A protein surface that mixes charged and nonpolar side chains poses two problems at once: a binder must cover the oily patches while finding partners for the charges it takes out of water. The site considered here, where arginines lie among leucine, valine and tryptophan, belongs to a DUF6415 family natural product biosynthesis protein from an unclassified Streptomyces. The sequence shown may be one domain of that protein.

Target: MPSRQAVIDSAAVRETYNAALQVWVSDKTQPRVDELCGRMKDHIALLLPEVEDLAVRMRGEQRRLGIHVLTRVHRFMSHDGRDGAHRPAGYVQDLAGLSRALLGLYEHPGLLGEPTGVDEIAAIRHGQDSARPARRPLR

Starting binder: MSEEERRELREELRTVIALLIIYLENFLDFLEVLAKSDKSPEEIIELVREQTNRFIRHVREIVEYFVSFVRSV

All structures and outcomes below come from computation, and only experiments could confirm the estimated effects on binding.

The 73-residue minibinder meets the site with two helices. The first runs past target Arg64, Leu65 and His68 toward Arg100 and Val25, while the second faces target Trp24, Asp94 and Arg72. Each design is made from, and compared with, the best so far, called the parent.

## Design 1: Thr15→Asp

With Thr15→Asp, the binder underperforms its parent in silico by a wide margin. The threonine in the first helix rests against target Arg64 and Leu65, whereas the mutant has no reliable predicted placement. Despite the nearby arginine, burying a carboxylate against leucine probably costs too much lost hydration.

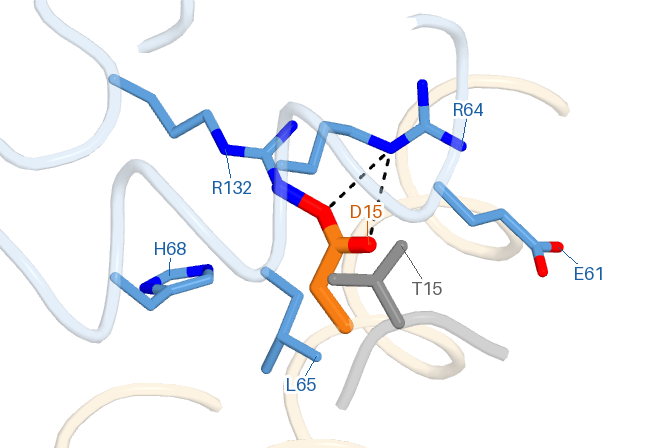
Thr15→Asp near target Arg64, Leu65 and His68, with the old side chain gray, the new one orange and target residues blue. Only one of the repeated predictions is pictured each time, with dashes for its possible hydrogen bonds; the text goes by what most predictions agree on, which may be fewer bonds.

## Design 2: Asn26→Asp, Tyr65→Glu, Val73→Leu

The combination of Asn26→Asp, Tyr65→Glu and Val73→Leu outperforms the parent in silico. Binder position 26 turns a hydrogen bond with target Arg100 into a salt bridge. In the second helix, position 65 trades packing on target His68 for salt bridges to Arg72 and Arg75. At the binder's tip, Leu73 only grazes target Leu138, against which the valine packs.

Matching acids to arginines is a plausible source of the gain, although no single mutation can be credited. All three pass into the new parent.

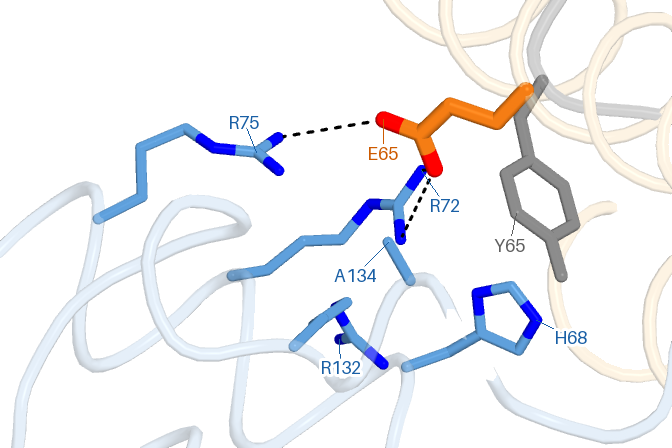
Tyr65→Glu with target His68, Arg72 and Arg75.

## Design 3: Glu25→Gln

Glu25→Gln underperforms in silico. The amide is about the size of the acid but uncharged, and the salt bridge from the first helix to target Arg100 gives way to no lasting contact. Binder Ile22 also slips off target Leu65, so the penalty may reflect both lost charge pairing and shifted packing.

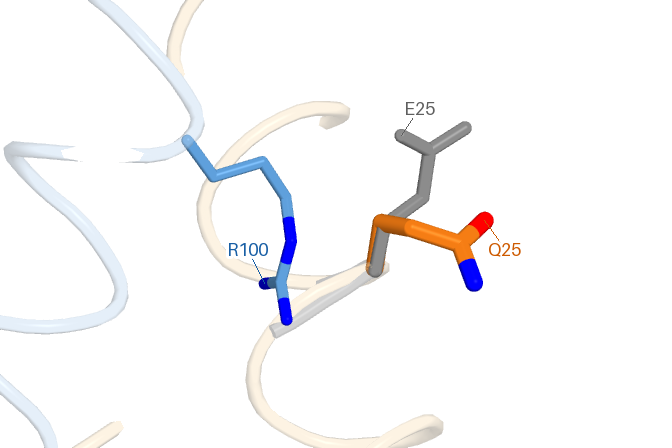
Glu25→Gln beside target Arg100.

## Design 4: Glu5→Ser, Asp26→Gln, Glu65→Ile

Together, Glu5→Ser, Asp26→Gln and Glu65→Ile underperform the parent in silico. Binder position 5 makes no persistent contact in either form. Gln26 gives up the salt bridge with target Arg100 to pack on Gly97 and hydrogen-bond to its backbone. Ile65 cannot pair with target Arg72 and Arg75, and merely brushes His68 and Arg72. The lost ion pairs are likely culprits, but their shares cannot be separated.

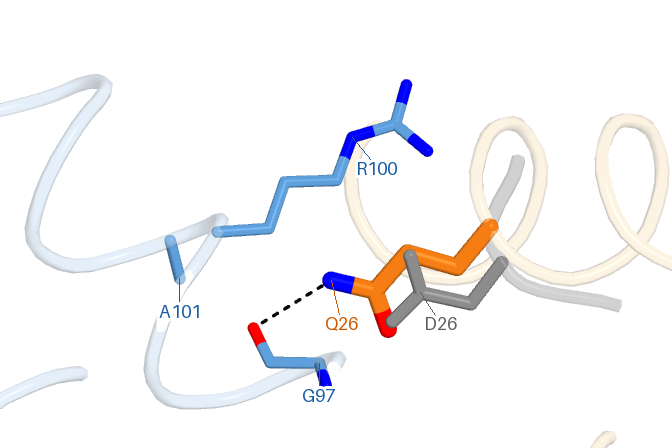
Asp26→Gln with target Gly97, Arg100 and Ala101.

## Design 5: Glu12→Gln, Glu25→Gln, Phe69→Arg

A design carrying Glu12→Gln, Glu25→Gln and Phe69→Arg underperforms severely in silico. In the parent, Glu12 forms a salt bridge with target Arg64 and a hydrogen bond with His68; glutamine only leans on Arg64. Binder Gln25 again lets go of target Arg100, and position 69 is marginal to the interface with either residue. Removing two acids and adding a base probably suits this arginine-rich surface poorly.

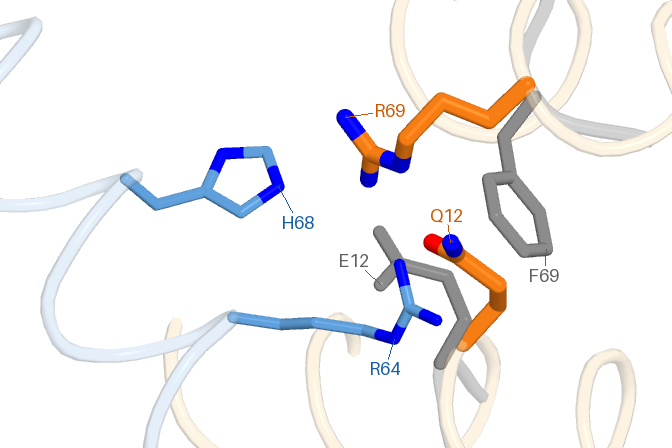
Glu12→Gln and Phe69→Arg near target Arg64 and His68, with the old binder laid onto the new pose.

## Design 6: Glu5→Asp, Glu8→Lys, Glu12→Asp

Glu5→Asp, Glu8→Lys and Glu12→Asp, all early in the first helix, give a binder that greatly underperforms in silico. Position 5 stays clear of the target. Lys8 loses the salt bridge to target Arg64 and just skims Pro137 and Arg139. Asp12 keeps its charge but, one methylene shorter, engages neither target Arg64 nor His68, only grazing Arg135. Charge reversal and shortened reach could both contribute.

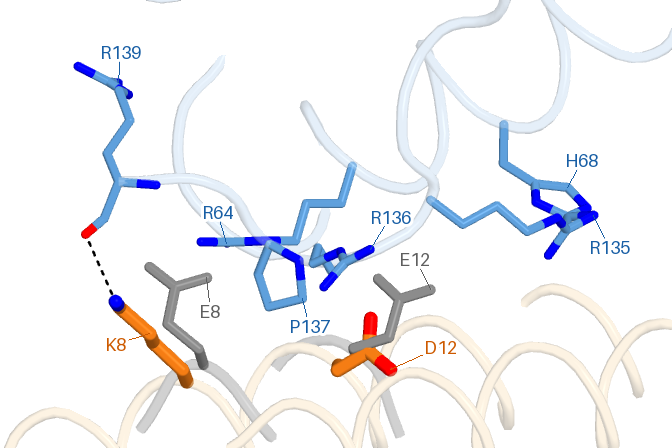
Glu12→Asp and Glu8→Lys with target Arg64, His68, Arg135, Pro137 and Arg139.

## Design 7: Tyr23→Met

Tyr23→Met performs on a par with the parent in silico. The tyrosine in the first helix packs against target Arg72 and hydrogen-bonds to it, while methionine holds no regular contact. This interaction appears dispensable, perhaps because binder Glu61 and Glu65 already pair with that arginine. The parent keeps its tyrosine.

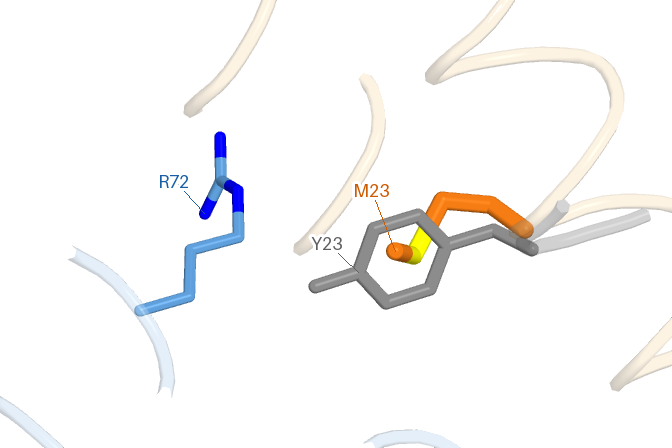
Tyr23→Met next to target Arg72.

## Design 8: Glu12→Tyr

On its own, Glu12→Tyr underperforms heavily in silico. The ring lies against target Arg64 and His68, and a hydrogen bond to His68 survives, but the salt bridge is gone. Farther off, binder Lys39 loses its hold on target Ser26. Added aromatic surface seems a poor substitute for a well-placed negative charge.

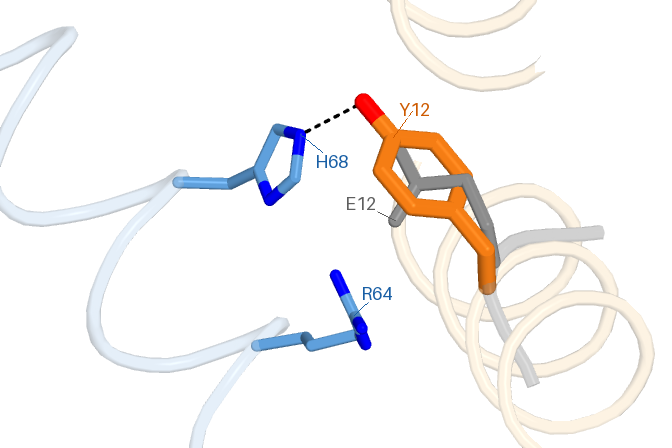
Glu12→Tyr with target Arg64 and His68.

## Design 9: Val33→Ser

The Val33→Ser mutant underperforms by a large margin in silico. Valine, late in the first helix, nestles against target Gln22 and Val25, which the smaller, polar serine scarcely reaches. Binder Leu47 also leaves target Trp24, and binder Glu25 parts from Arg100. Nonpolar bulk here probably helps seat this end of the binder.

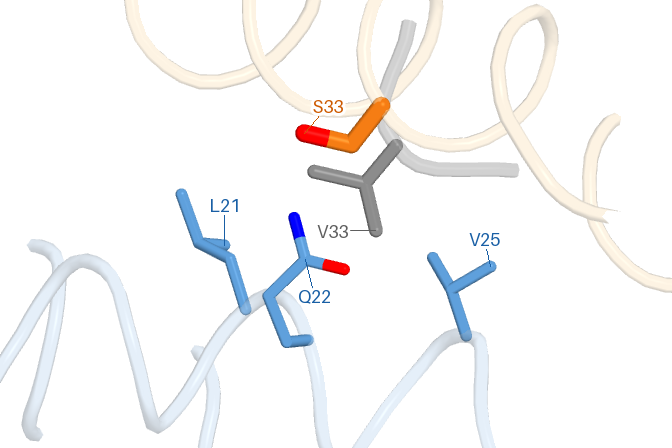
Val33→Ser facing target Leu21, Gln22 and Val25.

## Design 10: Phe30→Tyr

Phe30→Tyr, which adds a single hydroxyl, outperforms the parent in silico. Phenylalanine in the first helix sits on target Trp24 and Val25, while tyrosine contacts Leu21, Trp24 and Gln93. Its neighbors adjust too: binder Val33 reaches target Leu21, Leu34 packs on Trp24, and Glu50 hydrogen-bonds to that tryptophan.

The salt bridges from binder Glu25 and Asp26 to target Arg100 are lost, as is a hydrogen bond from binder Lys39. A closer fit around the tryptophan apparently outweighs these losses, and Tyr30 joins the parent.

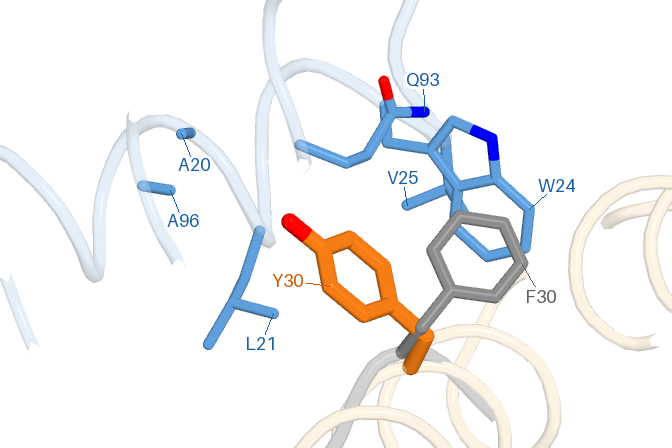
Phe30→Tyr among target Leu21, Trp24, Val25 and Gln93.

## Design 11: Leu19→Tyr, His58→Lys, Ser72→Asp

In silico, the trio Leu19→Tyr, His58→Lys and Ser72→Asp drastically underperforms. The parent's Leu19 packs against target Leu65 and His68, its His58 hydrogen-bonds to target Arg72 and Asp94, and its Ser72 has no stable contact. The mutant yields no dependable model of the complex, so crowding by the tyrosine or repulsion between the lysine and target Arg72 remains conjecture.

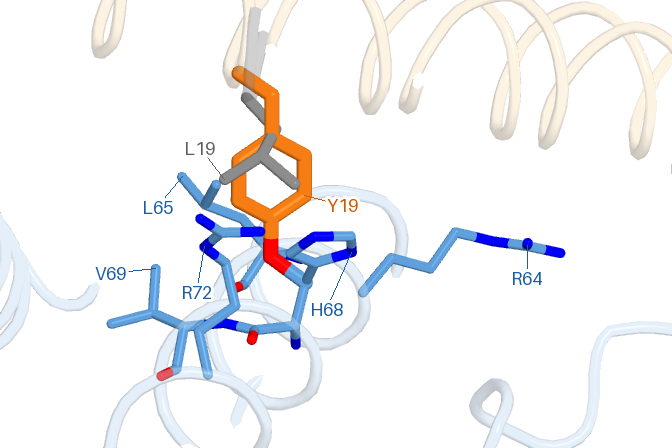
Leu19→Tyr near target Leu65, His68 and Val69.

## Design 12: Glu12→Val, Arg14→Asn, Glu65→Met

Combining Glu12→Val, Arg14→Asn and Glu65→Met makes the binder underperform sharply in silico. The original residues form salt bridges with target Arg64, Glu61 and the Arg72/Arg75 pair, respectively. Without them the binder docks differently: Val12 meets target His108, Asn14 brushes Arg100, and Met65 lies among Gln62, Leu65, Leu111 and Leu112. The charge pairs may collectively set the binder's orientation.

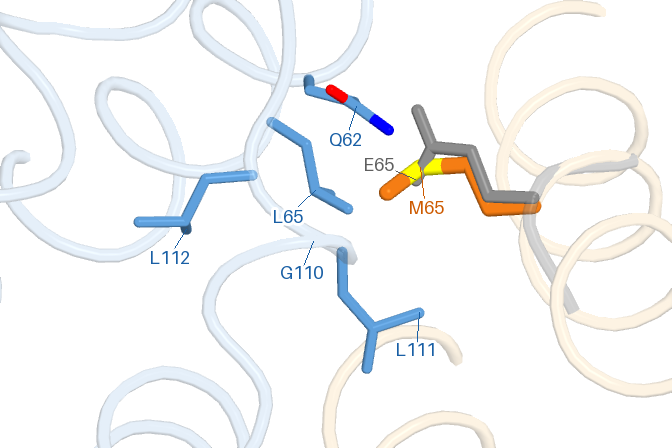
Glu65→Met with target Gln62, Leu65, Leu111 and Leu112, the old binder being laid onto the new pose.

## Design 13: Phe69→His

Phe69→His underperforms the parent considerably in silico. Near the end of the second helix, phenylalanine hardly meets target Arg64, and histidine makes no consistent contact. These contacts do not explain so large a drop. One possibility is that the nonpolar ring supports the binder's own fold.

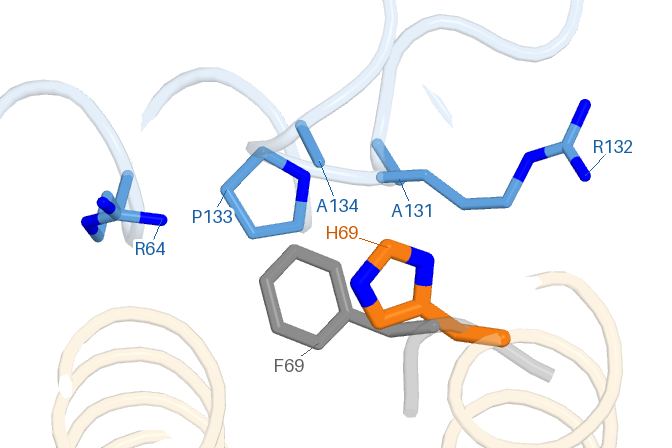
Phe69→His near target Arg64, Arg132 and Ala134.

## Design 14: Glu11→Gln, Asp29→Glu, Ser72→Val

The set Glu11→Gln, Asp29→Glu and Ser72→Val underperforms in silico. Gln11 packs against target Gly60, Glu61 and Arg64, but its link to Arg64 changes from a salt bridge to a hydrogen bond. Binder Glu29 preserves the pairing with target Arg100, and position 72 remains unengaged. Binder Glu50 also loses its bond to target Trp24. Neutralizing position 11 is a reasonable suspect, though it is not tested alone.

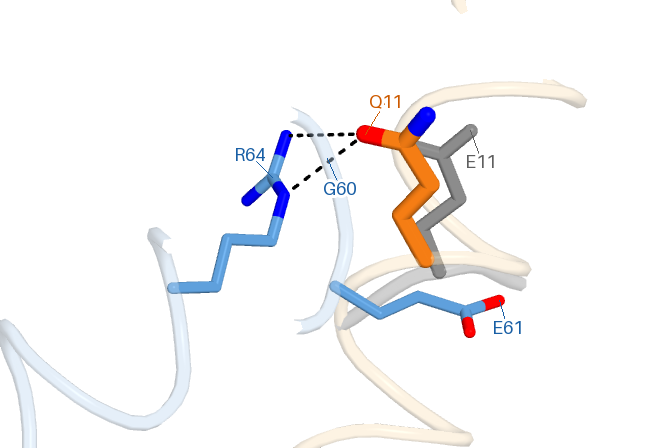
Glu11→Gln with target Gly60, Glu61 and Arg64.

## Design 15: Leu19→Ser

With Leu19→Ser alone, the binder badly underperforms in silico. Leucine covers target Leu65 and His68 from the middle of the first helix, and with serine no trustworthy binding arrangement emerges. A small polar side chain would presumably leave this patch uncovered.

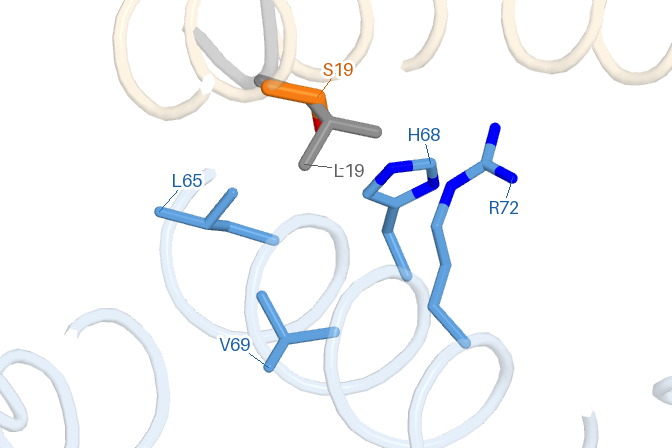
Leu19→Ser opposite target Leu65, His68 and Val69.

## Design 16: Val33→Arg

Val33→Arg strongly underperforms in silico. In this parent the valine packs on target Leu21 and Val25; arginine instead extends to Asn18, resting on it and forming a hydrogen bond. Binder Asp26 regains target Arg100, but binder Glu50 releases Trp24. As with serine, a polar replacement seems unable to make up for the lost nonpolar fit.

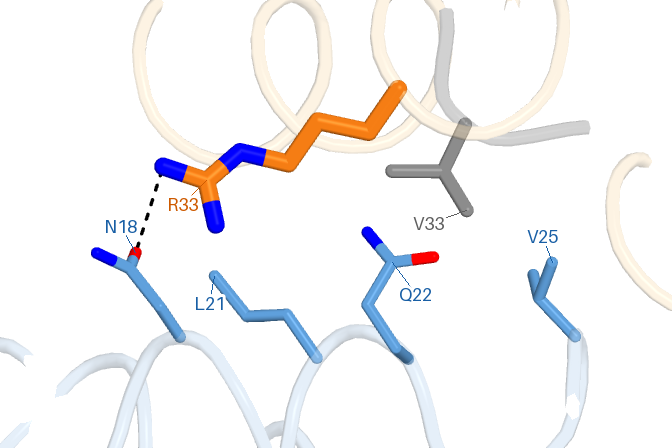
Val33→Arg with target Asn18, Leu21 and Val25.

## Design 17: His58→Trp

The binder with His58→Trp underperforms substantially in silico. From the second helix, histidine hydrogen-bonds to both target Arg72 and Asp94. Tryptophan packs against both but bonds only to Asp94, and its ring nitrogen can donate a hydrogen bond but not accept one. Binder Val33, Leu34 and Glu50 also lose contacts with target Leu21 and Trp24, suggesting that the larger ring unseats the binder there.

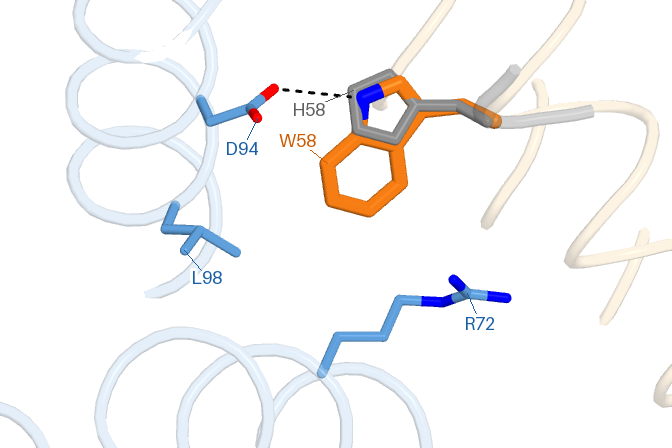
His58→Trp with target Arg72, Asp94 and Leu98.

## Design 18: Thr15→Ala

Thr15→Ala outperforms the parent in silico. Alanine retains the packing on target Arg64 and Leu65, while binder Glu11 gains contact with target Gly60 and binder Glu25 recovers its salt bridge to Arg100. Alanine favors helices and has no polar group to bury, which may explain why it suits a spot where aspartate fares poorly. The mutation is carried forward.

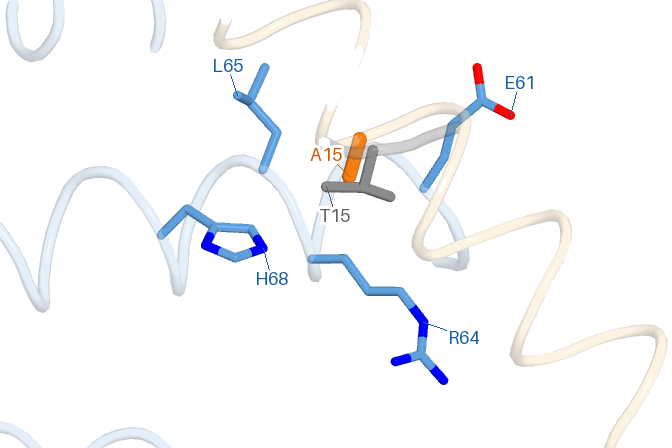
Thr15→Ala with target Glu61, Arg64, Leu65 and His68.

## Design 19: Glu12→Thr

Glu12→Thr falls far behind the parent, underperforming in silico. The short, neutral threonine only grazes target Arg64 and loses the hydrogen bond to His68. Binder Glu8 picks up a salt bridge to Arg64, but those from binder Glu11 and Glu25 disappear, along with the packing of binder Ile22 on target Leu65. Every replacement at position 12 is consistent with a need for both the charge and the reach of glutamate.

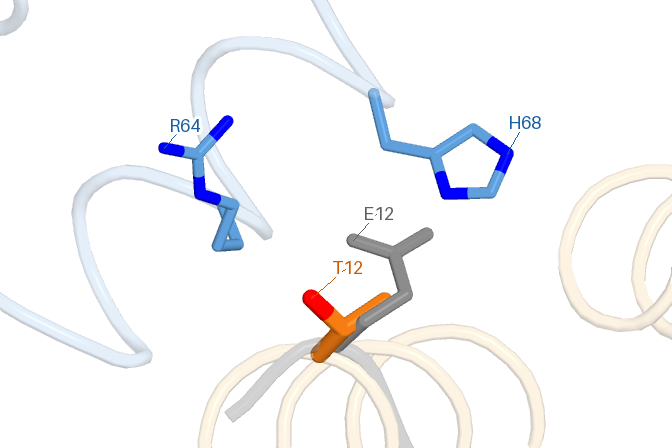
Glu12→Thr near target Arg64 and His68.

## What the target asks of a binder

Design 18 is the best overall and greatly outperforms the starting binder in silico, with a confidently predicted interface. It carries Thr15→Ala, Asn26→Asp, Phe30→Tyr, Tyr65→Glu and Val73→Leu.

Final binder: MSEEERRELREELRAVIALLIIYLEDFLDYLEVLAKSDKSPEEIIELVREQTNRFIRHVREIVEEFVSFVRSL

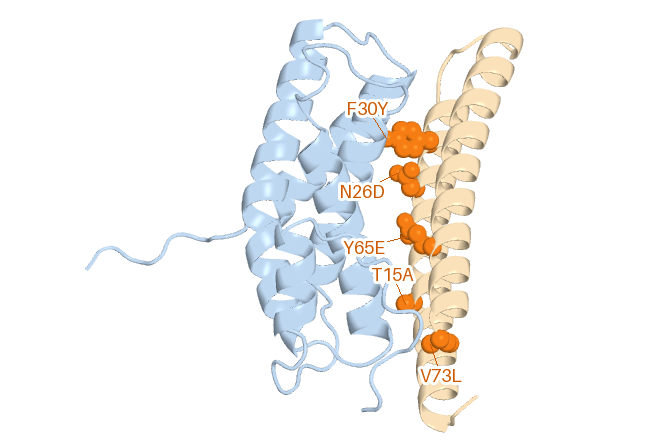
The final complex, with the target pale blue, the binder pale orange and side chains that differ from the start as orange spheres.

The predictions favor acids facing the target's arginines. Binder Glu12, spanning target Arg64 and His68, has the clearest support, and Glu25 is preferred to glutamine opposite Arg100. Binder Glu11, Asp29, Glu61 and Glu65 also pair with arginines, although their individual worth is untested. Asp26 holds no steady contact in the final model.

They also favor close packing on two patches. Target Leu65 is covered by a small, nonpolar Ala15 and an aliphatic Leu19, along with binder Ala18 and Ile22. Target Leu21, Trp24 and Val25 are best met by binder Tyr30 and Val33. Between the patches, a compact His58 links target Arg72 and Asp94. Binder Phe69 is worth keeping for reasons the contacts leave unclear, whereas position 23 tolerates methionine.

The changes to avoid, on these predictions, are replacing Glu12, stripping charge from the arginine partners, burying an acid at position 15, putting polar side chains at 19 or 33, and enlarging position 58.